# Mutating a minibinder against a bacterial Smr domain

The starting design is a 94-residue helical minibinder that rests its third and fourth helices against a bacterial Smr domain-containing protein.

Target sequence: MNEKSGDYFELPIDGILDLHTFSPKEVKTLIPDYIDACLEKNILNIRIIHGKGTGVLRTIVHSILKKHPSVQSFRLDPEPGSSWGATLVQLKKND

Starting design: MEEYLRRMYERLSGRILEISKDKLSEEEMERLDREQREIYERALARYRENRAAGLSEEEAYEGFMEEWIRGMVDLLLETDLDDALLYFHRFMNQ

Computed backbone of the complex, before any changes:
Amino acid sequence: MNEKSGDYFELPIDGILDLHTFSPKEVKTLIPDYIDACLEKNILNIRIIHGKGTGVLRTIVHSILKKHPSVQSFRLDPEPGSSWGATLVQLKKND
Amino acid sequence: MEEYLRRMYERLSGRILEISKDKLSEEEMERLDREQREIYERALARYRENRAAGLSEEEAYEGFMEEWIRGMVDLLLETDLDDALLYFHRFMNQ
């Protein structure tokens, strides 16, 4: 897993971003880059997996999304008891 | 419970200042200290309001943590203090 440079290139651009192995510093760069990659593929709906924990990573993700110009809206995944904690993101369609 | 919250805040805020001192001017350090205190005071006010409204200590603690984490994350992202943000994440997960 410390093959992050190589694993960078292996991250699928399929609308699902799993943050479990990334530090807060990495997340700050990864989320905007992933959004850009999704937009290039016309993927407008993203699921970001951040986990439940104490909520720090979730809060970081939400703060980044609030400021991103391509994000139309986001909300916690409503599926009860389903998951590791995730946020559903809707991106703005480029012209 | 409040003494525990105060001690947690004091330990965290002091360490964040220490981690950040080489990256900030004296004025910026004073602002960081003040903003951390203001965030803590808002979180503590939320705790007290919830307790006064009849919520349990656990429920009020959750409200404190939500407010405290939200404020601190916003502050540390806005000030671009990556080392402090990493420390905060680790602190909250122990």

The binder's I69, V73, L85, F88, H89 and M92 cover a largely nonpolar patch formed by target P24, V56, T59 and I60. Beside it, binder D80 and D82 form salt bridges with target K28. All structures and binding outcomes here are computed, not measured.

Each variant mutates the working design, meaning the best binder so far.

## D80Y/H89M/N93S

Problem: Is predicted binding worse or better with D80Y/H89M/N93S?

Solution: Much worse. Tyrosine removes the charge that pairs D80 with target K28, and serine may be too short to keep N93's hydrogen bond to target T54. The variant has no reliable pose, so its new contacts are unknown.

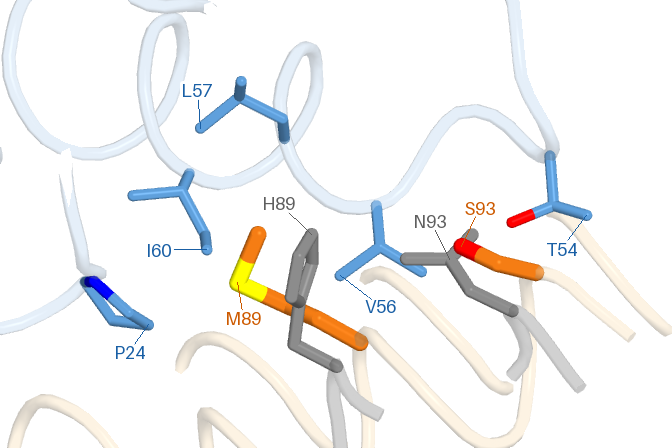
H89M and N93S near target P24, T54 and V56, with old side chains gray, new ones orange and target residues blue. Only one of the repeated predictions is pictured each time, with dashes for its possible hydrogen bonds; a bond that most other predictions lack is treated as absent in the text.

## I69K/L77Y/L85H/F88I

Problem: I69K/L77Y/L85H/F88I: keep or toss?

Solution: Toss; modelled binding worsens sharply. I69 sits against target V56 and T59, and L85 against target P24 and I60. Lysine and histidine probably bring too much polarity to these spots, though their placement is uncertain.

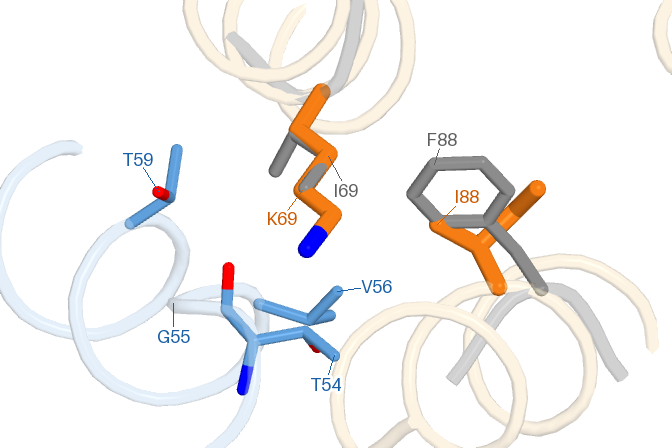
I69K and F88I, overlaid on the earlier pose beside target V56 and T59.

## L77R/E78F/F88I

Problem: How should L77R/E78F/F88I rank against the working design?

Solution: Far below it in predicted binding, with no dependable pose. L77 leans on target K28, so an arginine there may be repelled. E78 only grazes target K67, giving phenylalanine little obvious to grip.

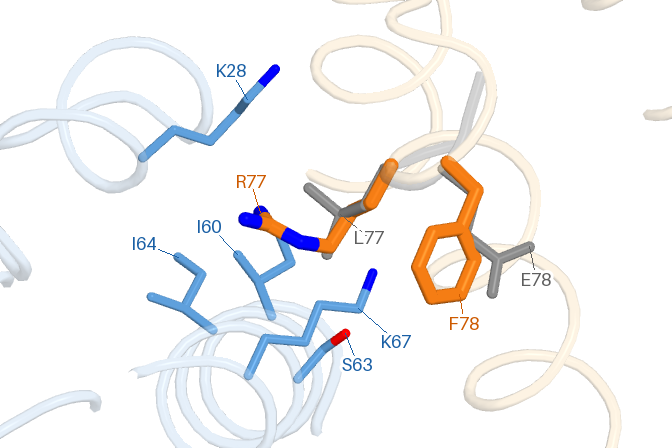
L77R and E78F, overlaid near target K28 and K67.

## I69V/L85R/N93T

Problem: Does I69V/L85R/N93T weaken or strengthen computed binding?

Solution: It weakens it greatly, leaving the binder's position unclear. Arginine would put a charge where L85 meets nonpolar target P24 and I60, which is probably costly. The shorter residues at 69 and 93 may also lose their reach.

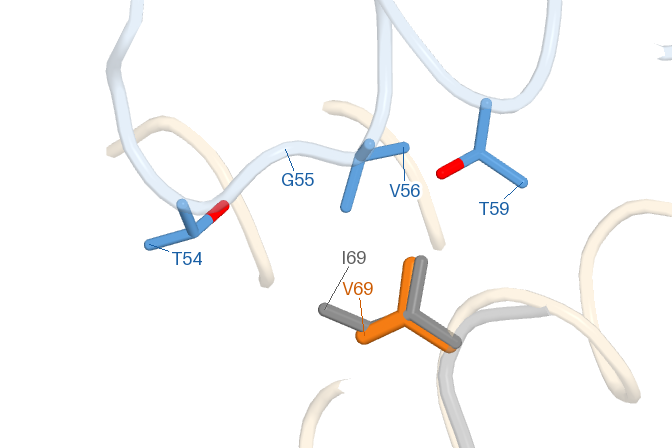
I69V, overlaid beside target V56 and T59.

## V73Q/L86F/M92Y

Problem: Is V73Q/L86F/M92Y one to keep?

Solution: No; expected binding falls steeply, and no clear pose emerges. Glutamine puts a polar amide where V73 touches target T59 and I60. The new rings may crowd target P24 and V56, the partners of L86 and M92 respectively.

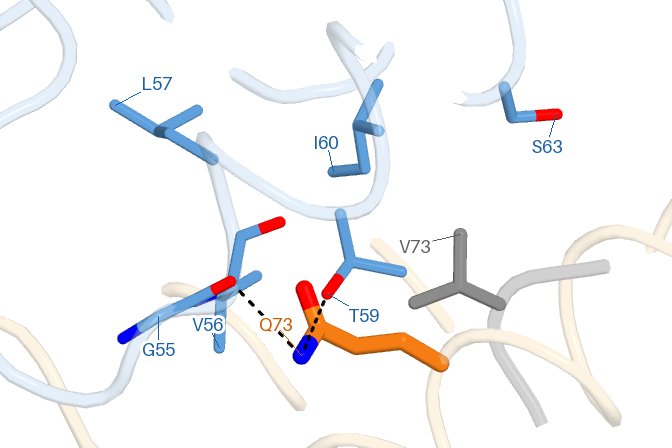
V73Q near target T59 and I60.

## V73P/D74S/E78K/N93L

Problem: Where does V73P/D74S/E78K/N93L rank in predicted binding?

Solution: Far below the working design. Proline likely disrupts helix 3, and leucine's side chain cannot replace N93's hydrogen bond to target T54. Without a trustworthy pose, it is unclear whether serine keeps D74's bond to target S63.

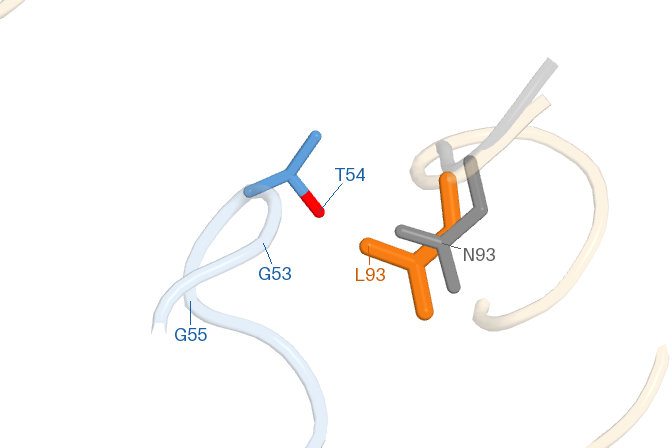
N93L, overlaid beside target G53, T54 and G55.

## L77K/D82E/L85F

Problem: Is modelled binding worse or better with L77K/D82E/L85F?

Solution: Far worse, and the new contacts are unresolved. L77 and D82 both meet target K28. Glutamate keeps the negative charge but shifts it, while lysine adds a potentially repulsive positive one. Phenylalanine may overfill L85's space.

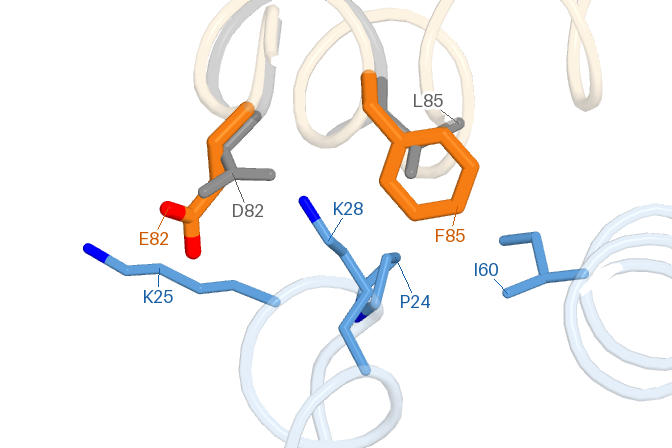
D82E and L85F, overlaid near target P24, K25, K28 and I60.

## L77S/F88Y/H89N

Problem: L77S/F88Y/H89N: keep or toss?

Solution: Toss; predicted binding drops heavily, with no settled pose. L77 covers target K28, while F88 and H89 share target V56. All three replacements are smaller or more polar, which probably erodes that packing.

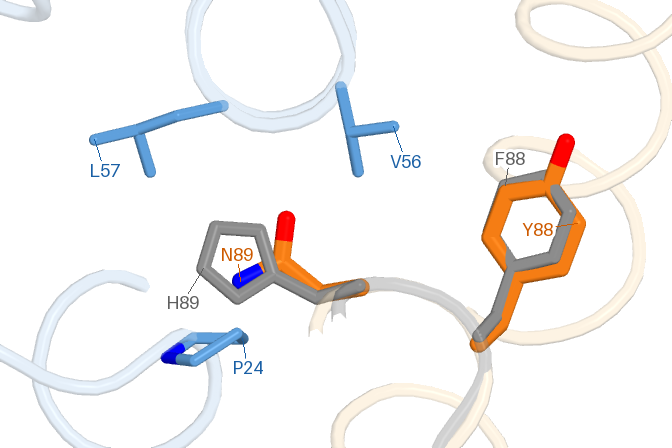
H89N and F88Y, overlaid near target P24 and V56.

## R70M/V73R/D82E

Problem: How does R70M/V73R/D82E compare with the working design?

Solution: It ranks far lower in computed binding and cannot be placed reliably. R70 only brushes target T59, whereas V73 nestles against target T59 and I60. A long, charged arginine at 73 is therefore a plausible culprit, though it is not tested alone.

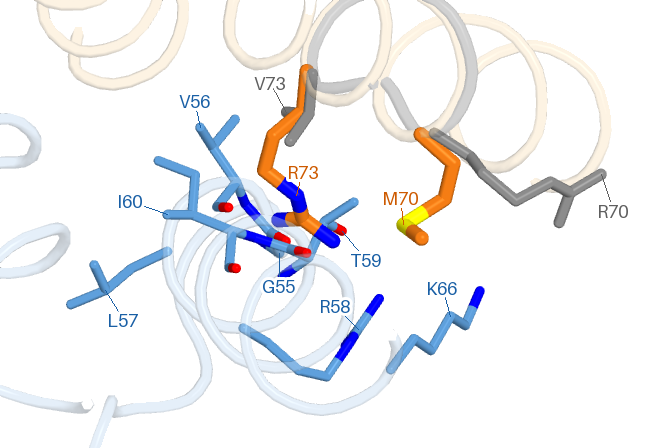
V73R and R70M, overlaid near target T59, I60 and K66.

## D74F/D82L/L85Y/N93D

Problem: Does D74F/D82L/L85Y/N93D hurt or help predicted binding?

Solution: It hurts badly. The new side chains at 74 and 82 cannot supply the hydrogen bond to target S63 or the salt bridge to target K28. The pose is too uncertain to show whether anything replaces them.

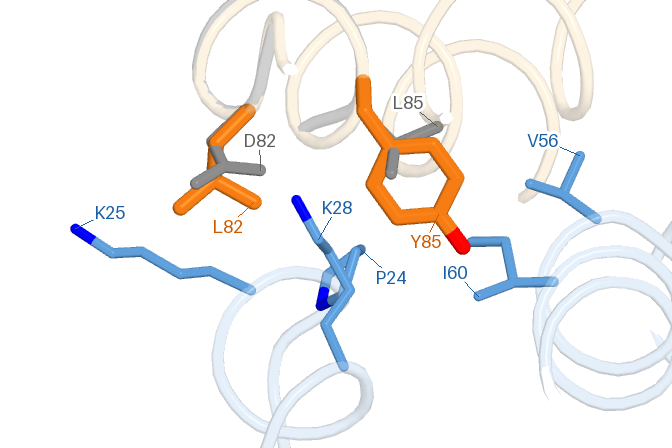
L85Y and D82L, overlaid near target P24, K28 and I60.

## D74P/L86P/H89R

Problem: Should D74P/L86P/H89R stay or go?

Solution: Go; modelled binding is much weaker, with no convincing pose. D74 and L86 contact target S63 and P24 from separate helices. Proline lacks the backbone hydrogen bond donor a helix relies on, so both helices may distort.

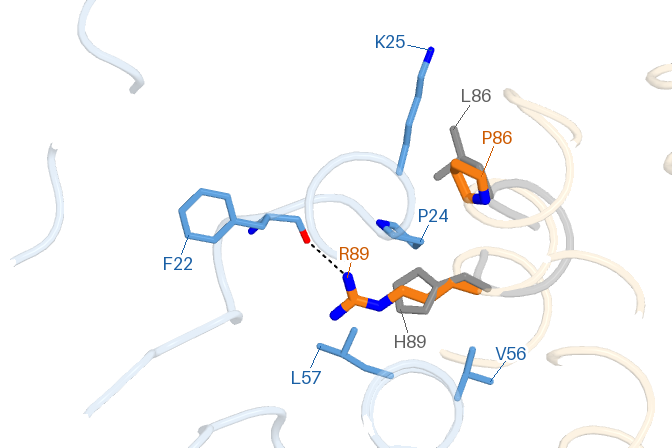
H89R and L86P near target P24, K25 and V56.

## I69Y/V73Y/D82H/N93T

Problem: Where does I69Y/V73Y/D82H/N93T stand in expected binding?

Solution: Far below the working design, with its contacts undetermined. I69 and V73 sit a helical turn apart and share target T59, so two tyrosines probably crowd the interface. Histidine also removes D82's negative charge beside target K28.

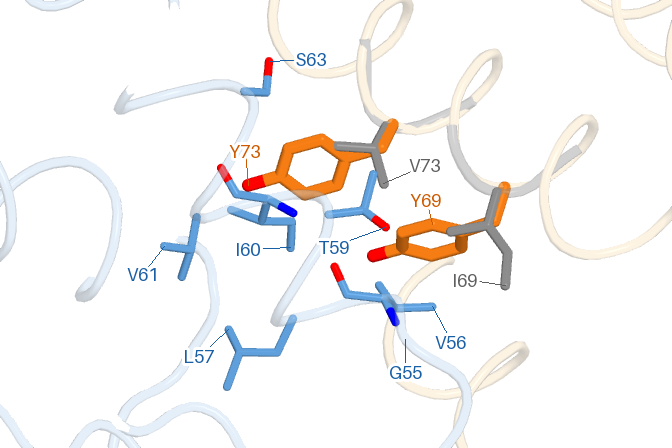
I69Y and V73Y, overlaid near target V56, T59 and I60.

## L77Q/L85V/M92N

Problem: Is predicted binding worse or better with L77Q/L85V/M92N?

Solution: Much worse, with no firm placement. Polar amides replace the greasy side chains lying on target K28 and V56, and valine may be too short to span target P24 and I60 as L85 does.

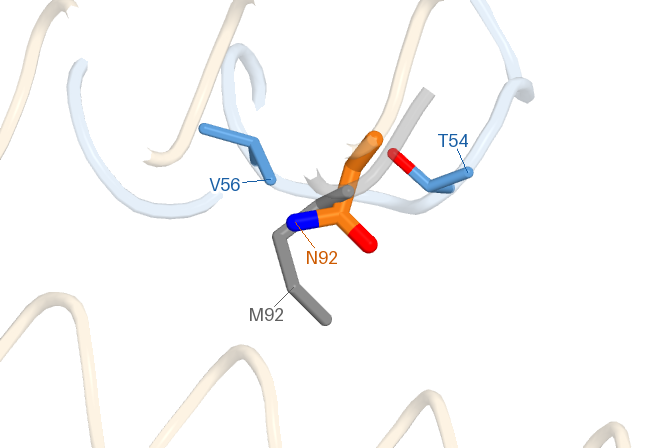
M92N beside target T54 and V56.

## I69V/M92F/N93D

Problem: I69V/M92F/N93D: keep or toss?

Solution: Toss; computed binding worsens greatly. I69 and M92 both touch target V56, and N93 bonds to target T54. The replacements are chemically modest, suggesting that exact shape or charge matters here, but there is no reliable pose to check.

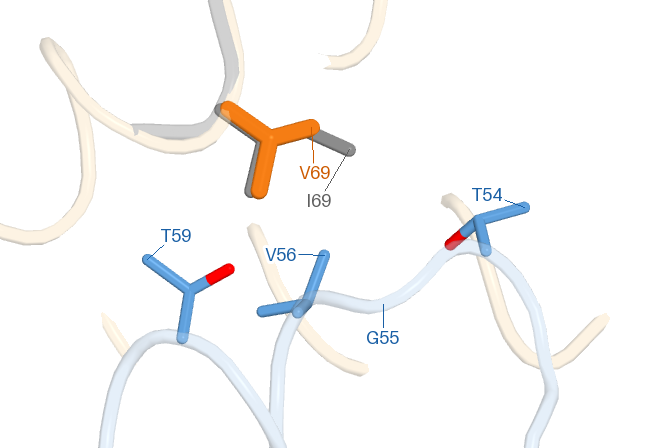
I69V near target T54, V56 and T59.

## L85Y/H89Y/M92L

Problem: How should L85Y/H89Y/M92L rank against the working design?

Solution: Far below it in modelled binding, with an uncertain pose. The original residues line one face of helix 4, covering target P24, V56 and I60. Two bulky tyrosines may keep that face from seating.

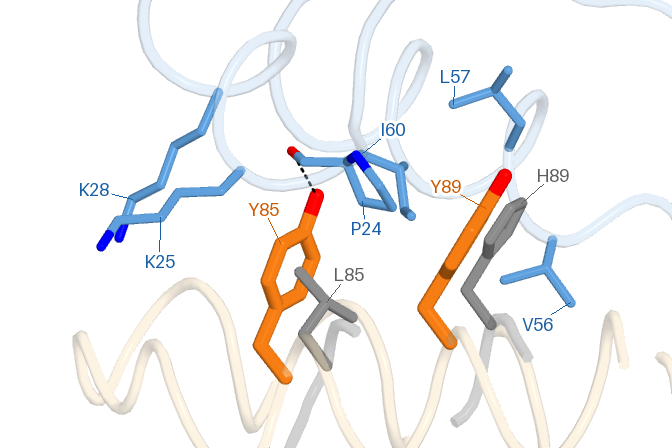
H89Y and L85Y near target P24, V56 and I60.

## Y61R/R70E/L86D

Problem: Is predicted binding worse or better with Y61R/R70E/L86D?

Solution: Much better, and this becomes the working design. Where L86 rests on target P24, D86 lies against target K25 and hydrogen bonds to its backbone. The binder's unchanged D83 also gains a salt bridge to that lysine. Aspartate plausibly suits this spot because the first turn of a target helix exposes backbone donors.

E70 only skims target T59 and K66, although reversing the charge may ease repulsion from this lysine-rich surface. Position 61 makes no lasting target contact before or after. The contacts point toward L86D, but the three mutations arrive together and none can take sole credit.

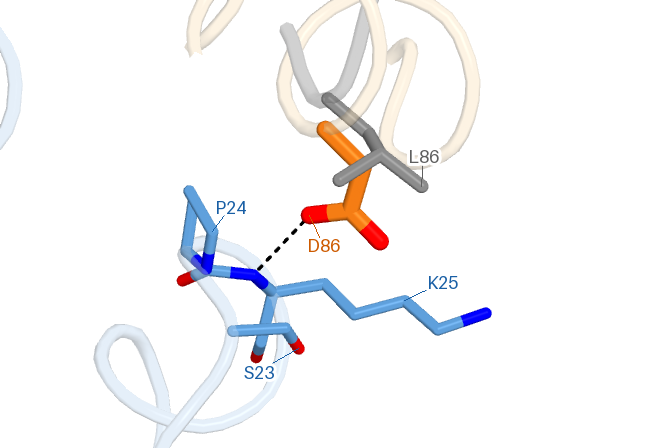
L86D beside target S23, P24 and K25.

## Y4E/M8R/R15E/Y40F

Problem: Y4E/M8R/R15E/Y40F: keep or toss?

Solution: Keep; predicted binding improves, and all four join the working design. These positions in helices 1 and 2 have no consistent target contact in either form. Binder L85 gains packing against target K28, perhaps through a small shift in the fold, but the contacts do not explain how the mutations help.

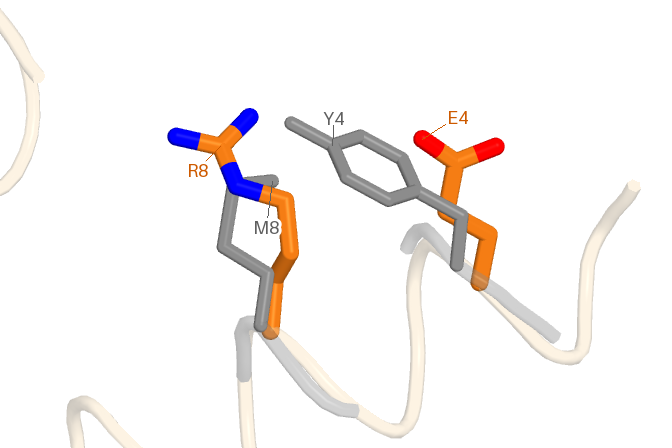
Y4E and M8R, with no target residue close enough to draw.

## D83V/L85R/F88V

Problem: Where does D83V/L85R/F88V rank in computed binding?

Solution: Far below the updated working design, with no dependable pose. Valine cannot keep D83's salt bridge to target K25, and at 88 it offers target V56 less surface. Arginine at 85 likely suits neither nonpolar target P24 and I60 nor positive K28.

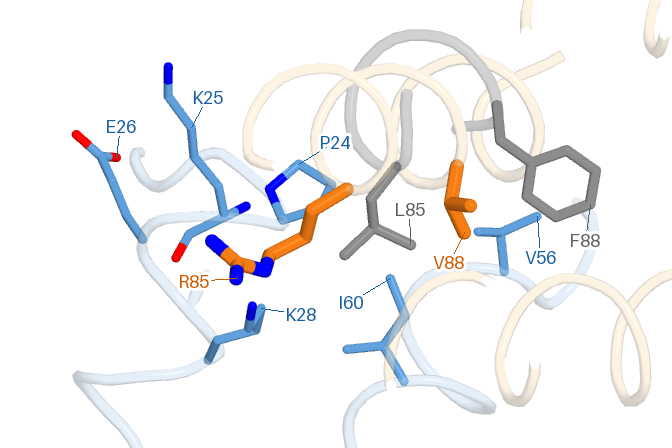
L85R and F88V, overlaid near target P24, K28, V56 and I60.

## I69F/D80H/F88Y

Problem: Is expected binding worse or better with I69F/D80H/F88Y?

Solution: Much worse, and the new contacts cannot be assigned. Histidine gives up the charge pairing D80 with target K28. I69 now fits against target T54, V56 and T59, where a phenylalanine ring may be too large.

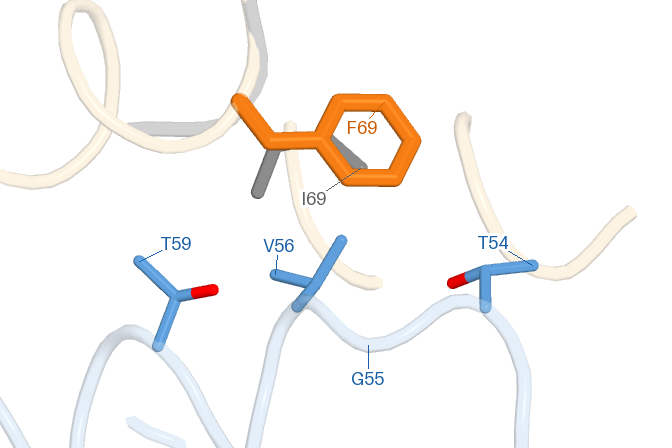
I69F near target T54, V56 and T59.

## The final design

The best design combines Y61R/R70E/L86D with Y4E/M8R/R15E/Y40F. It has a confidently modelled interface and is predicted to bind far better than the start.

Final sequence: MEEELRRRYERLSGEILEISKDKLSEEEMERLDREQREIFERALARYRENRAAGLSEEEAREGFMEEWIEGMVDLLLETDLDDALDYFHRFMNQ

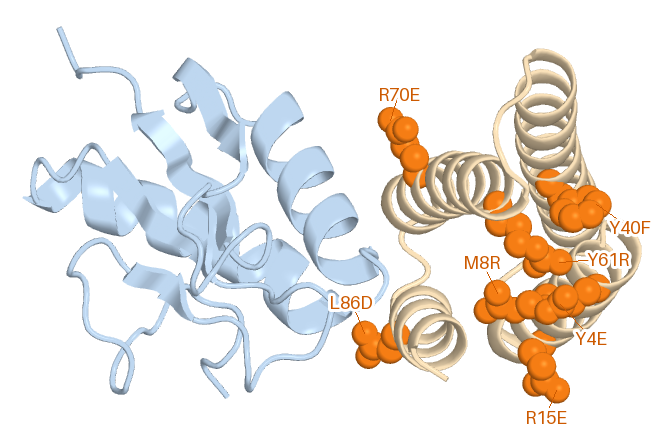
The final complex, with the target pale blue, the binder pale orange and side chains that differ from the start as orange spheres.

## What this target wants from a binder

Every variant changes several residues, so preferences at single positions are inferences. The predictions favor a closely fitted, mostly nonpolar center: aliphatic I69, V73 and L85, joined by F88, H89 and M92, over target P24, V56, T59 and I60. Binder L77 adds packing against target K28.

Around that center, they favor acidic and hydrogen-bonding side chains. Binder D80 and D82 pair with target K28, D83 pairs with target K25, and D86 reaches that lysine's backbone. Binder D74 and N93 supply hydrogen bonds to target S63 and T54.

The predictions argue against charges or extra bulk at binder positions 69, 73 and 85, positive residues facing target K28, prolines in the contact helices, and removing the acids that meet the target's lysines.